Antibody Fv designs against homoserine dehydrogenase

Target, homoserine dehydrogenase from a Gammaproteobacteria bacterium: MSDIPIMSIEDVETACYLRMNALDQPGVLAEVSEVFAQHNISLEAVLQKEPAEGADKVHLVLLTKKVTESNINAAIAEVESFDEIEGSVARIRLEHLD

Starting Fv, with heavy (HC) and light (LC) chains each numbered sequentially: VH: EVQLQQSGAELVRPGALVKLSCKASGFASGLKKAHWVKQRPEQGLELIGWIAPKSGLVIYDPKFQDKASITADTSSNTAYLQLSSLTSEDTAVYYCARRRFFSLKYWGQGTTLTVSS VL: DIKMTQSPSSMSASLGESVTITCKASRDVSKLLSWYQQKPWKSPKTLIYYADNLADGVPSRFSGSGSGQDYSLTISSLESDDTATYYCLQKKGSLVTFGSGTKLELK

In silico complex, binder last:
């Protein structure tokens, strides 16, 4: 019999594209970035898009390196818990889109 | 208009269990996040932990991991703090608070817990 | 685990004076630090967020400064209403950590 362990879905590692809307306030990117660091998620790219005319919110786009499903879910849940984050974090798993 | 309303004072005996409540009202997002903070006389403020009810994520300060249980009921916008195996060291004022990015901006009025034999 | 060292633990000052309270973090907190005022028998009130931003409704005689590990709160032109205990709070991690507090009394 094989010694190879059976991996659960929560142990699968994928890179993710994440998009969220945040209030345009000093330090918003620093706070979001710290949440990801606390969950051991390395970021490959970070983009803060200029808001539309008259908007008080910015779009934040993050591209993560490979991360377990459990770690990314915990980070997203924490980010979504802030009043400054509007709605849900949109997620696209990149390894399925080769 | 926004308010965090906490349950009334409690007087309990050592070894007992108590459940404190914090109801959020006036927030457009309802109960999105709640922090619990302990303040003993002369000891300052200590974080117990916090909950994000939508996901069920709960984070405890390690000092309180075996003492406290934080839960929430989204239908009533109420967070709860349960404290077990009470001793005189648990005598304190307990606050609920709601964090914004860089501050615990909204605070409840506090609940005094007295553990006395 | 980030430790906050707040000083002084207490102070006395006269009306109209300026005072400065300091907090030192055990490591860089990247300006993720706030200041609170607590009067006797009341819950804390936010004064300063993100190290140097004044919270809504707070008089401009309160100001914050600092970066990295070193932060300060300055209260200029002290008024009798400023008698309170002041706390710093770091929020770089998921678990926030309070300073030990500074009790300010006016002569």
């Amino acid at each position: 019999m094989s010694d190879i362990p059976i991996m659960s879905i929560e142990d699968v590692e994928t890179a993710c594209y994440l998009r969220m809307n945040a209030l345009d306030q000093p330090g918003v990117l620093a706070e979001v970035s710290e949440v990801f660091a606390q969950h051991n998620i390395s970021l490959e790219a970070v983009l803060q898009k200029e808001p539309a005319e008259g908007a008080d919110k910015v779009h934040l786009v993050l591209l993560t390196k490979k991360v377990t499903e459990s770690n990314i879910n915990a980070a997203i849940a924490e980010v979504e818990s802030f009043d400054e984050i509007e709605g849900s974090v949109a997620r696209i798993r990149l390894e399925h889109l080769d | 208009e926004v308010q965090l309303q906490q349950s009334g004072a409690e007087l309990v005996r050592p070894g007992a269990l108590v459940k404190l409540s914090c109801k959020a009202s006036g927030f457009a997002s309802g109960l999105k996040k709640a922090h619990w903070v302990k303040q003993r006389p002369e000891q300052g403020l200590e974080l117990i932990g916090w909950i994000a009810p939508k996901s069920g994520l709960v984070i405890y300060d390690p000092k309180f991991q075996d003492k406290a249980s934080i839960t929430a009921d989204t239908s009533s916008n109420t967070a709860y703090l349960q404290l077990s195996s009470l001793t005189s060291e648990d005598t304190a004022v307990y606050y609920c608070a709601r964090r914004r990015f860089f501050s615990l901006k909204y605070w409840g009025q506090g609940t005094t817990l007295t553990v006395s034999s | 685990d980030i430790k906050m060292t707040q000083s002084p633990s207490s102070m006395s000052a006269s009306l109209g004076e300026s005072v400065t309270i300091t907090c030192k973090a055990s490591r860089d907190v990247s300006k993720l630090l706030s200041w609170y005022q607590q009067k006797p028998w009341k819950s804390p009130k936010t004064l300063i967020y993100y190290a140097d931003n004044l919270a809504d409704g707070v008089p401009s005689r309160f100001s914050g400064s600092g970066s990295g590990q070193d932060y300060s709160l300055t209260i200029s032109s002290l008024e009798s209403d400023d008698t309170a205990t002041y706390y710093c709070l770091q929020k770089k991690g998921s678990l926030v950590t309070f300073g030990s507090g500074t009790k300010l009394e006016l002569k």

All structures and binding outcomes here are computational estimates, and none has been measured.

Design 1. LC Asn53 to Gln, in CDR-L2, makes no appreciable difference to predicted complex formation. Both amides only graze target Pro26, so the extra methylene finds little to do. HC Phe101 slips off target Val28 and Glu84, while HC Phe102 picks up Val28. The starting design remains the running best.

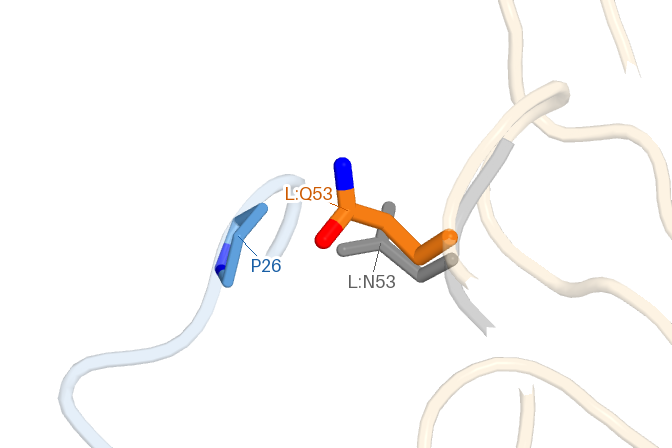
LC Asn53 to Gln beside target Pro26, with the old side chain gray, the new one orange and the target blue. These views use one predicted model apiece and draw its polar contacts as dashes; only those that persist from model to model count as bonds in the text.

Design 2. HC Ser55 to Phe in CDR-H2 and HC Arg100 to Gly in CDR-H3 would, on this prediction, leave binding much the same. The new ring lies against target Ala77, Glu80 and Ser81, but glycine gives up the salt bridge to target Glu84, and HC Lys32 loses its hydrogen bonds to the target backbone. Gains and losses may cancel.

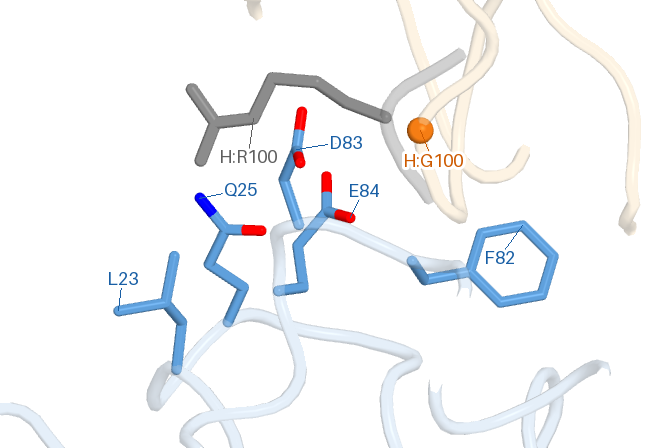
HC Arg100 to Gly, with target Phe82, Asp83 and Glu84.

Design 3. HC Phe101 to Leu comes with LC Asn53 to Gln and LC Ser94 to Thr. Predicted outcome: little change in affinity. Leucine gives up the ring's contacts with target Val28, Glu31, Phe82 and Ile85 but keeps the backbone hydrogen bond to target Glu84, suggesting that the ring is dispensable. Both LC positions stay peripheral.

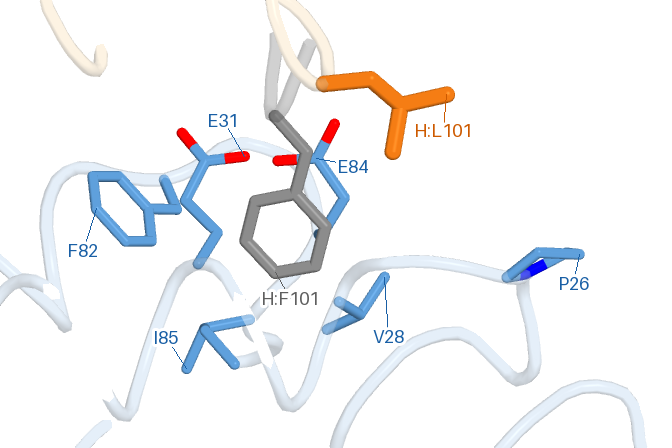
HC Phe101 to Leu, with target Val28, Glu31, Phe82, Glu84 and Ile85.

Design 4. For LC Tyr50 to Val with LC Ser94 to Tyr, the computed affinity declines. The variant cannot be placed reliably on the target, so its contacts are unknown. Valine may be too short to replace the ring against target Gly27, or the new tyrosine may crowd target Gln38 and Glu78. Neither substitution is kept.

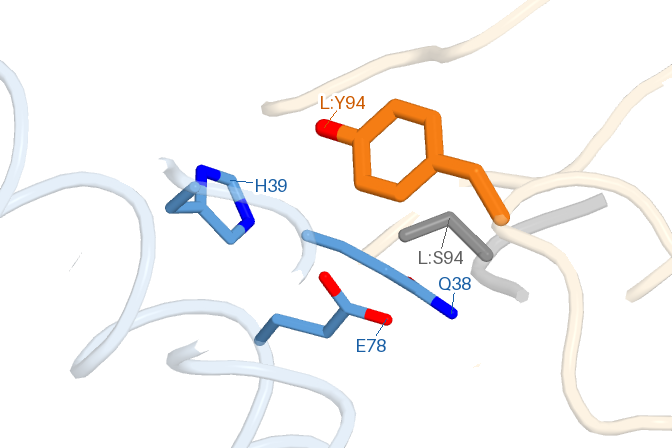
LC Ser94 to Tyr, with target Gln38, His39 and Glu78.

Design 5. The mutant with LC Leu32 to Ser and LC Lys92 to Arg is expected to bind about as well as the running best. Arginine adds a salt bridge to target Glu34, while the small serine loses leucine's faint contact with target Glu31 and Glu34, possibly offsetting it.

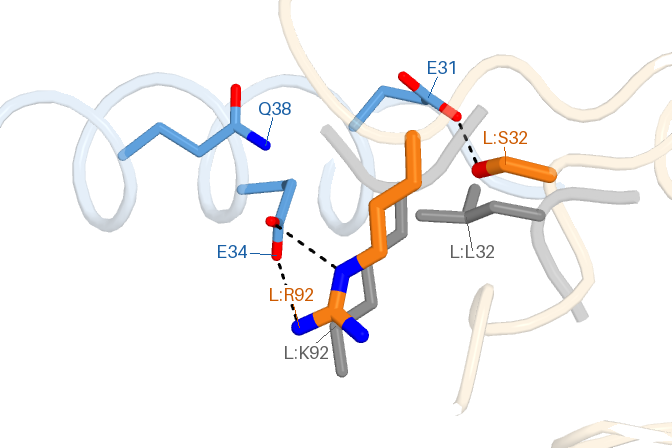
LC Lys92 to Arg and LC Leu32 to Ser, with target Glu31, Glu34 and Gln38.

Design 6. With HC Arg100 to Leu, modelled binding is about as strong as in the running best. The salt bridge to target Glu84 disappears, but leucine rests against target Asp83 and Glu84. A positive charge seems unnecessary at this position despite its acidic neighbors.

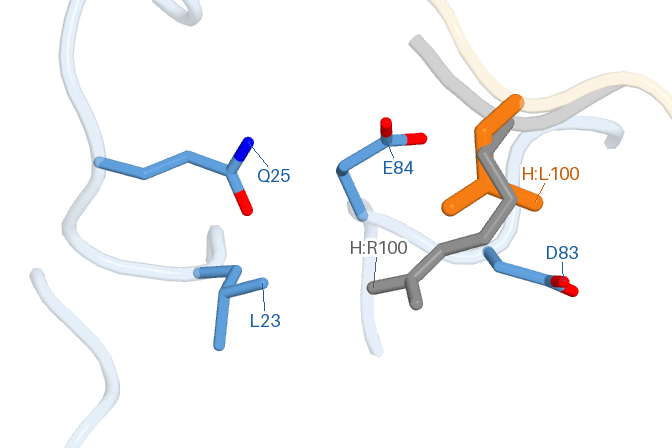
HC Arg100 to Leu, with target Asp83 and Glu84.

Design 7. HC Ser29 to Arg, HC Lys32 to Gly and HC Arg98 to Asn bring a predicted loss in complex formation, and no dependable binding geometry emerges. Previously, the lysine hydrogen-bonded to the backbone of target Phe82 and Ile85, and HC Arg98 paired with target Asp83. Removing these polar anchors is a plausible cause, although no substitution is isolated. All are discarded.

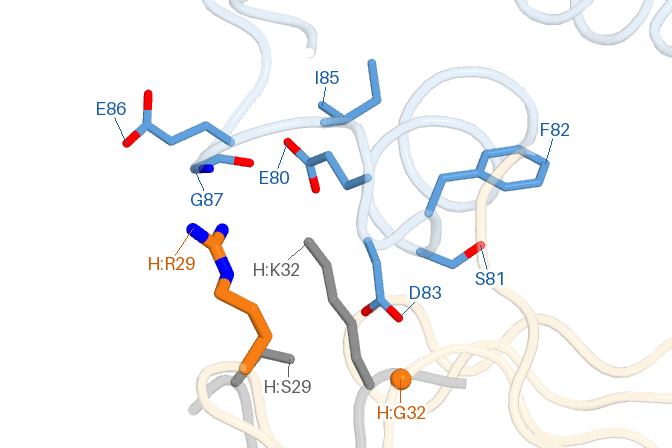
HC Ser29 to Arg and HC Lys32 to Gly, laid onto the earlier design's pose, with target Ser81, Phe82, Asp83 and Ile85.

Design 8. HC Phe102 to Leu in CDR-H3 and LC Val96 to Gly in CDR-L3 would, on this prediction, make binding stronger. Leucine keeps the contacts with target Gly27 and Glu31, adds Val28 and Glu84, and hydrogen-bonds to that glutamate through its backbone. The smaller side chain may let the loop settle closer. LC position 96 makes no lasting target contact but could act indirectly. Both are carried forward.

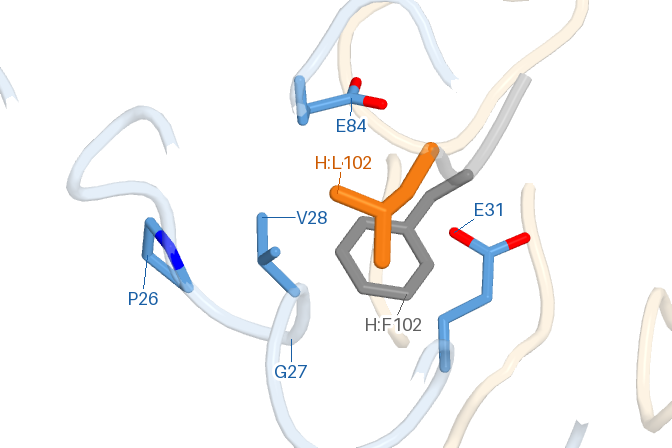
HC Phe102 to Leu, with target Gly27, Val28, Glu31 and Glu84.

Design 9. The substitution is HC Lys33 to Gln, in CDR-H1. Predicted outcome: gain of affinity. In the running best, lysine only leans on target Ser81, whereas glutamine also hydrogen-bonds to it. Neighboring HC Lys32 gains a hydrogen bond to the backbone of target Glu80. A neutral amide, able to both donate and accept, appears to suit this serine better, and it is kept.

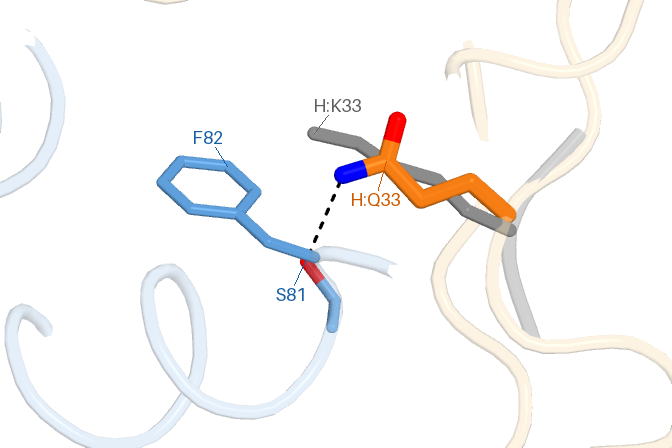
HC Lys33 to Gln, with target Ser81 and Phe82.

Design 10. For HC Phe101 to Leu with LC Leu32 to Phe, the computed affinity improves. The HC leucine preserves contact with target Gln25 and Glu84, including the backbone hydrogen bond. In CDR-L1, the broader phenylalanine covers target Ala30 as well as Glu31 and Glu34. That added surface may explain the gain, but neither substitution is tested alone. Both enter the running best.

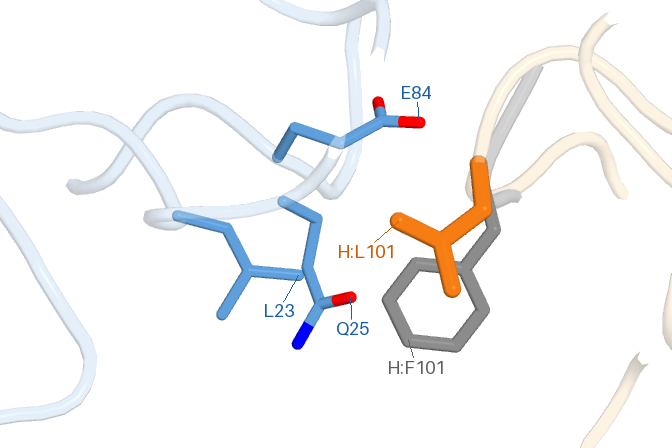
HC Phe101 to Leu, with target Leu23, Gln25 and Glu84.

Design 11. The mutant with HC Arg100 to Pro and LC Asn53 to Tyr is expected to bind less avidly than the running best. The positions still meet target Asp83 and Pro26, respectively, but salt bridges vanish between HC Arg99 and target Glu84 and between LC Lys92 and target Glu34. Proline's rigidity or tyrosine's bulk may shift the fit. The pair is dropped.

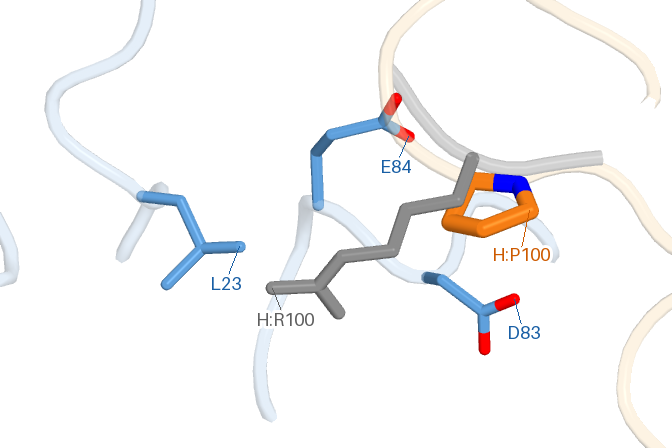
HC Arg100 to Pro, with target Leu23, Asp83 and Glu84.

Design 12. With HC Ala34 to Ile, LC Val29 to Ile and LC Asn53 to Gln, modelled binding is stronger than in the running best. Neither isoleucine consistently reaches the target, and glutamine sits against target Pro26 as asparagine did. Elsewhere, HC Gln33 gains a backbone-to-backbone hydrogen bond with target Ser81, and HC Arg100 a salt bridge with target Asp83. The larger side chains may reposition the loops from within. All three are kept.

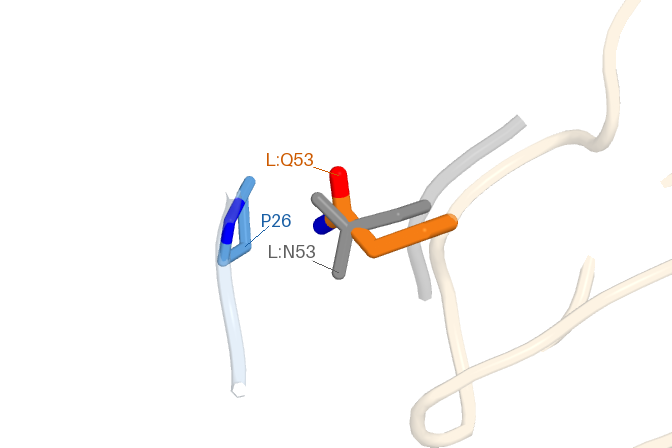
LC Asn53 to Gln, with target Pro26.

Design 13. HC Ser55 to Tyr, HC Arg100 to Tyr and HC Tyr106 to His make little difference to predicted complex formation. HC Tyr55 covers target Ala77, Glu80 and Ser81 and hydrogen-bonds to the Glu80 backbone. However, HC position 100 loses its salt bridge, and HC Lys32 and Gln33 each lose a hydrogen bond, which may cancel the benefit.

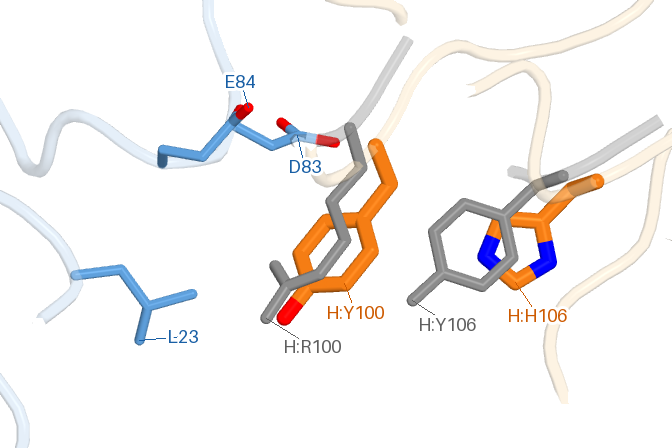
HC Arg100 to Tyr and HC Tyr106 to His, with target Leu23, Asp83 and Glu84.

Design 14. HC Pro53 to Ala and LC Lys91 to Thr would, on this prediction, leave binding essentially unchanged. Neither position holds a target contact before or after, which probably explains the tolerance.

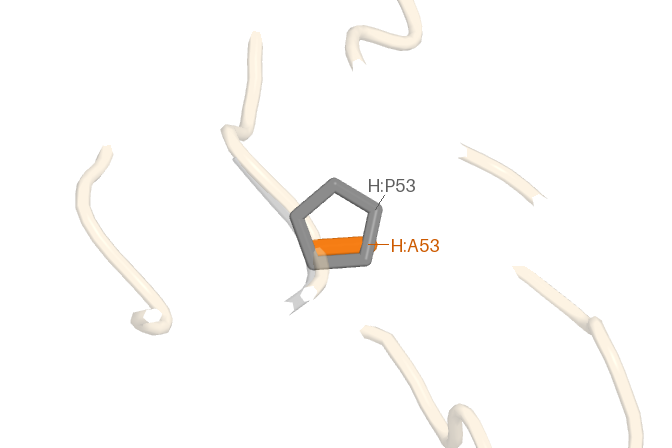
HC Pro53 to Ala, with no target residue near enough to draw.

Design 15. The substitution is HC Leu57 to Asp, in CDR-H2. Predicted outcome: no real change in affinity. Leucine lies against target Glu78, while aspartate merely brushes target Ala77. The lost contact apparently contributes little.

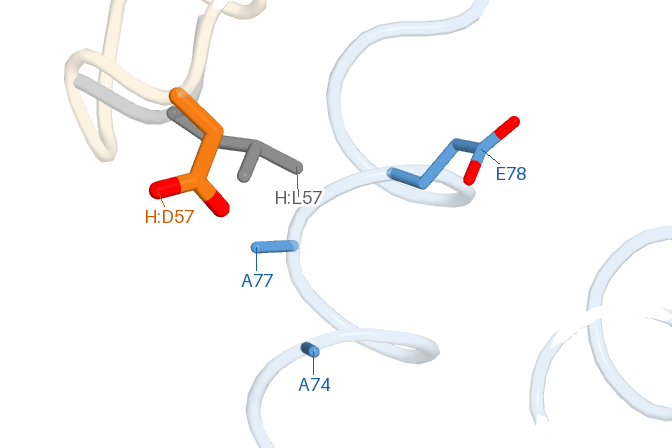
HC Leu57 to Asp, with target Ala74, Ala77 and Glu78.

Design 16. For HC Leu57 to Tyr with HC Lys105 to Gly, the computed affinity holds steady. Tyrosine only skims target His39 and Glu78, again suggesting that leucine's closer fit is optional. HC position 105 stays off the interface.

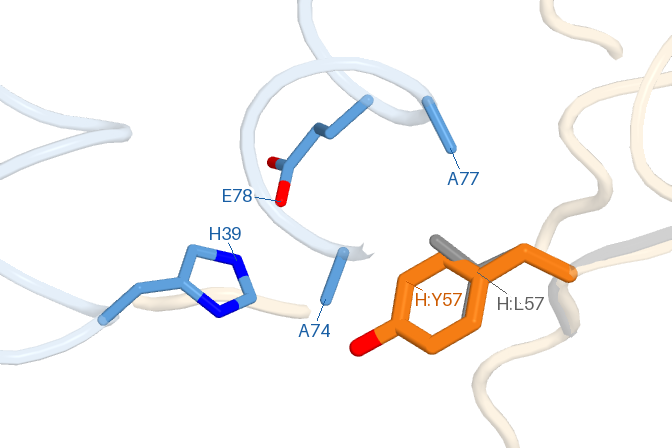
HC Leu57 to Tyr, with target His39, Ala77 and Glu78.

Design 17. The mutant with HC Pro53 to Ala and HC Lys105 to Gly is expected to bind much as the running best does. Neither site engages the target. LC Phe32 regains target Glu31 and HC Leu101 leaves target Leu23, with no evident net effect. The running best stands.

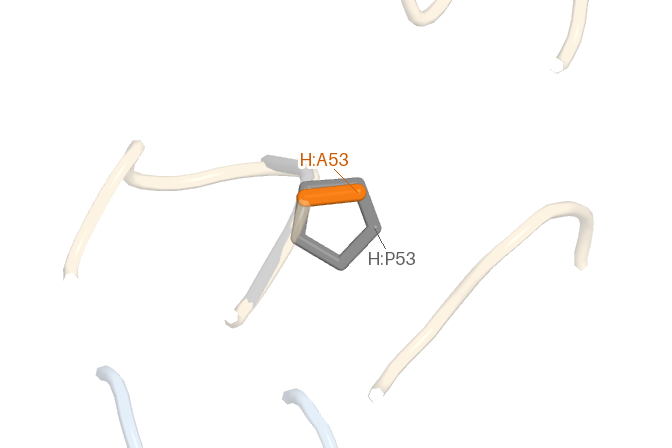
HC Pro53 to Ala, with no target residue within drawing range.

Design 12 is the overall best, with far better predicted binding than the start. It accumulates the substitutions of designs 8, 9, 10 and 12.

Final sequence: VH: EVQLQQSGAELVRPGALVKLSCKASGFASGLKQIHWVKQRPEQGLELIGWIAPKSGLVIYDPKFQDKASITADTSSNTAYLQLSSLTSEDTAVYYCARRRLLSLKYWGQGTTLTVSS VL: DIKMTQSPSSMSASLGESVTITCKASRDISKFLSWYQQKPWKSPKTLIYYADQLADGVPSRFSGSGSGQDYSLTISSLESDDTATYYCLQKKGSLGTFGSGTKLELK

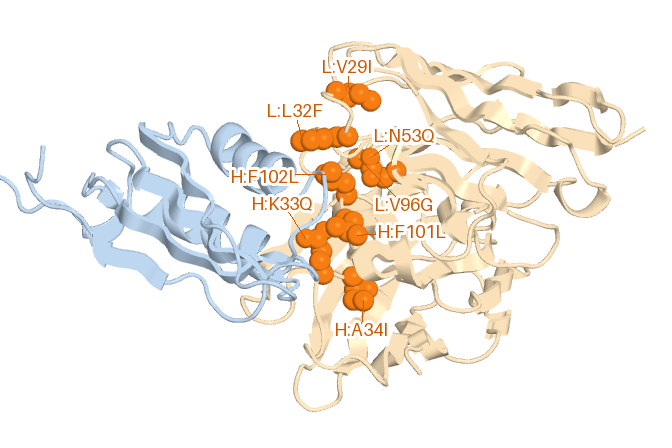
The final complex, with the target pale blue, the binder pale orange and side chains that differ from the start as orange spheres.

The predictions favor hydrogen-bond donors and positive charges facing target Glu80 through Ile85. HC Lys32 binds the target backbone, HC Gln33 suits target Ser81, HC Lys54 pairs with target Glu80, and HC Arg98 with target Asp83. On the target's neighboring helix, Glu31 and Glu34 take salt bridges from HC Arg99 and LC Lys92.

For packing against target Leu23 through Glu34, the favored combination is leucine at HC 101 and 102 with aromatic rings at LC 32 and 50, while HC Trp50 meets target Glu78. Isoleucine at HC 34 and LC 29, glutamine at LC 53 and glycine at LC 96 accompany predicted gains, though their separate contributions are unknown.

The predictions show no net reward for designs with an aromatic at HC 55, and they tolerate varied side chains at HC 57 and 100. On the evidence of combined substitutions only, they argue against removing HC Lys32, HC Arg98 or LC Tyr50, and against introducing arginine at HC 29, proline at HC 100 or tyrosine at LC 53 or 94.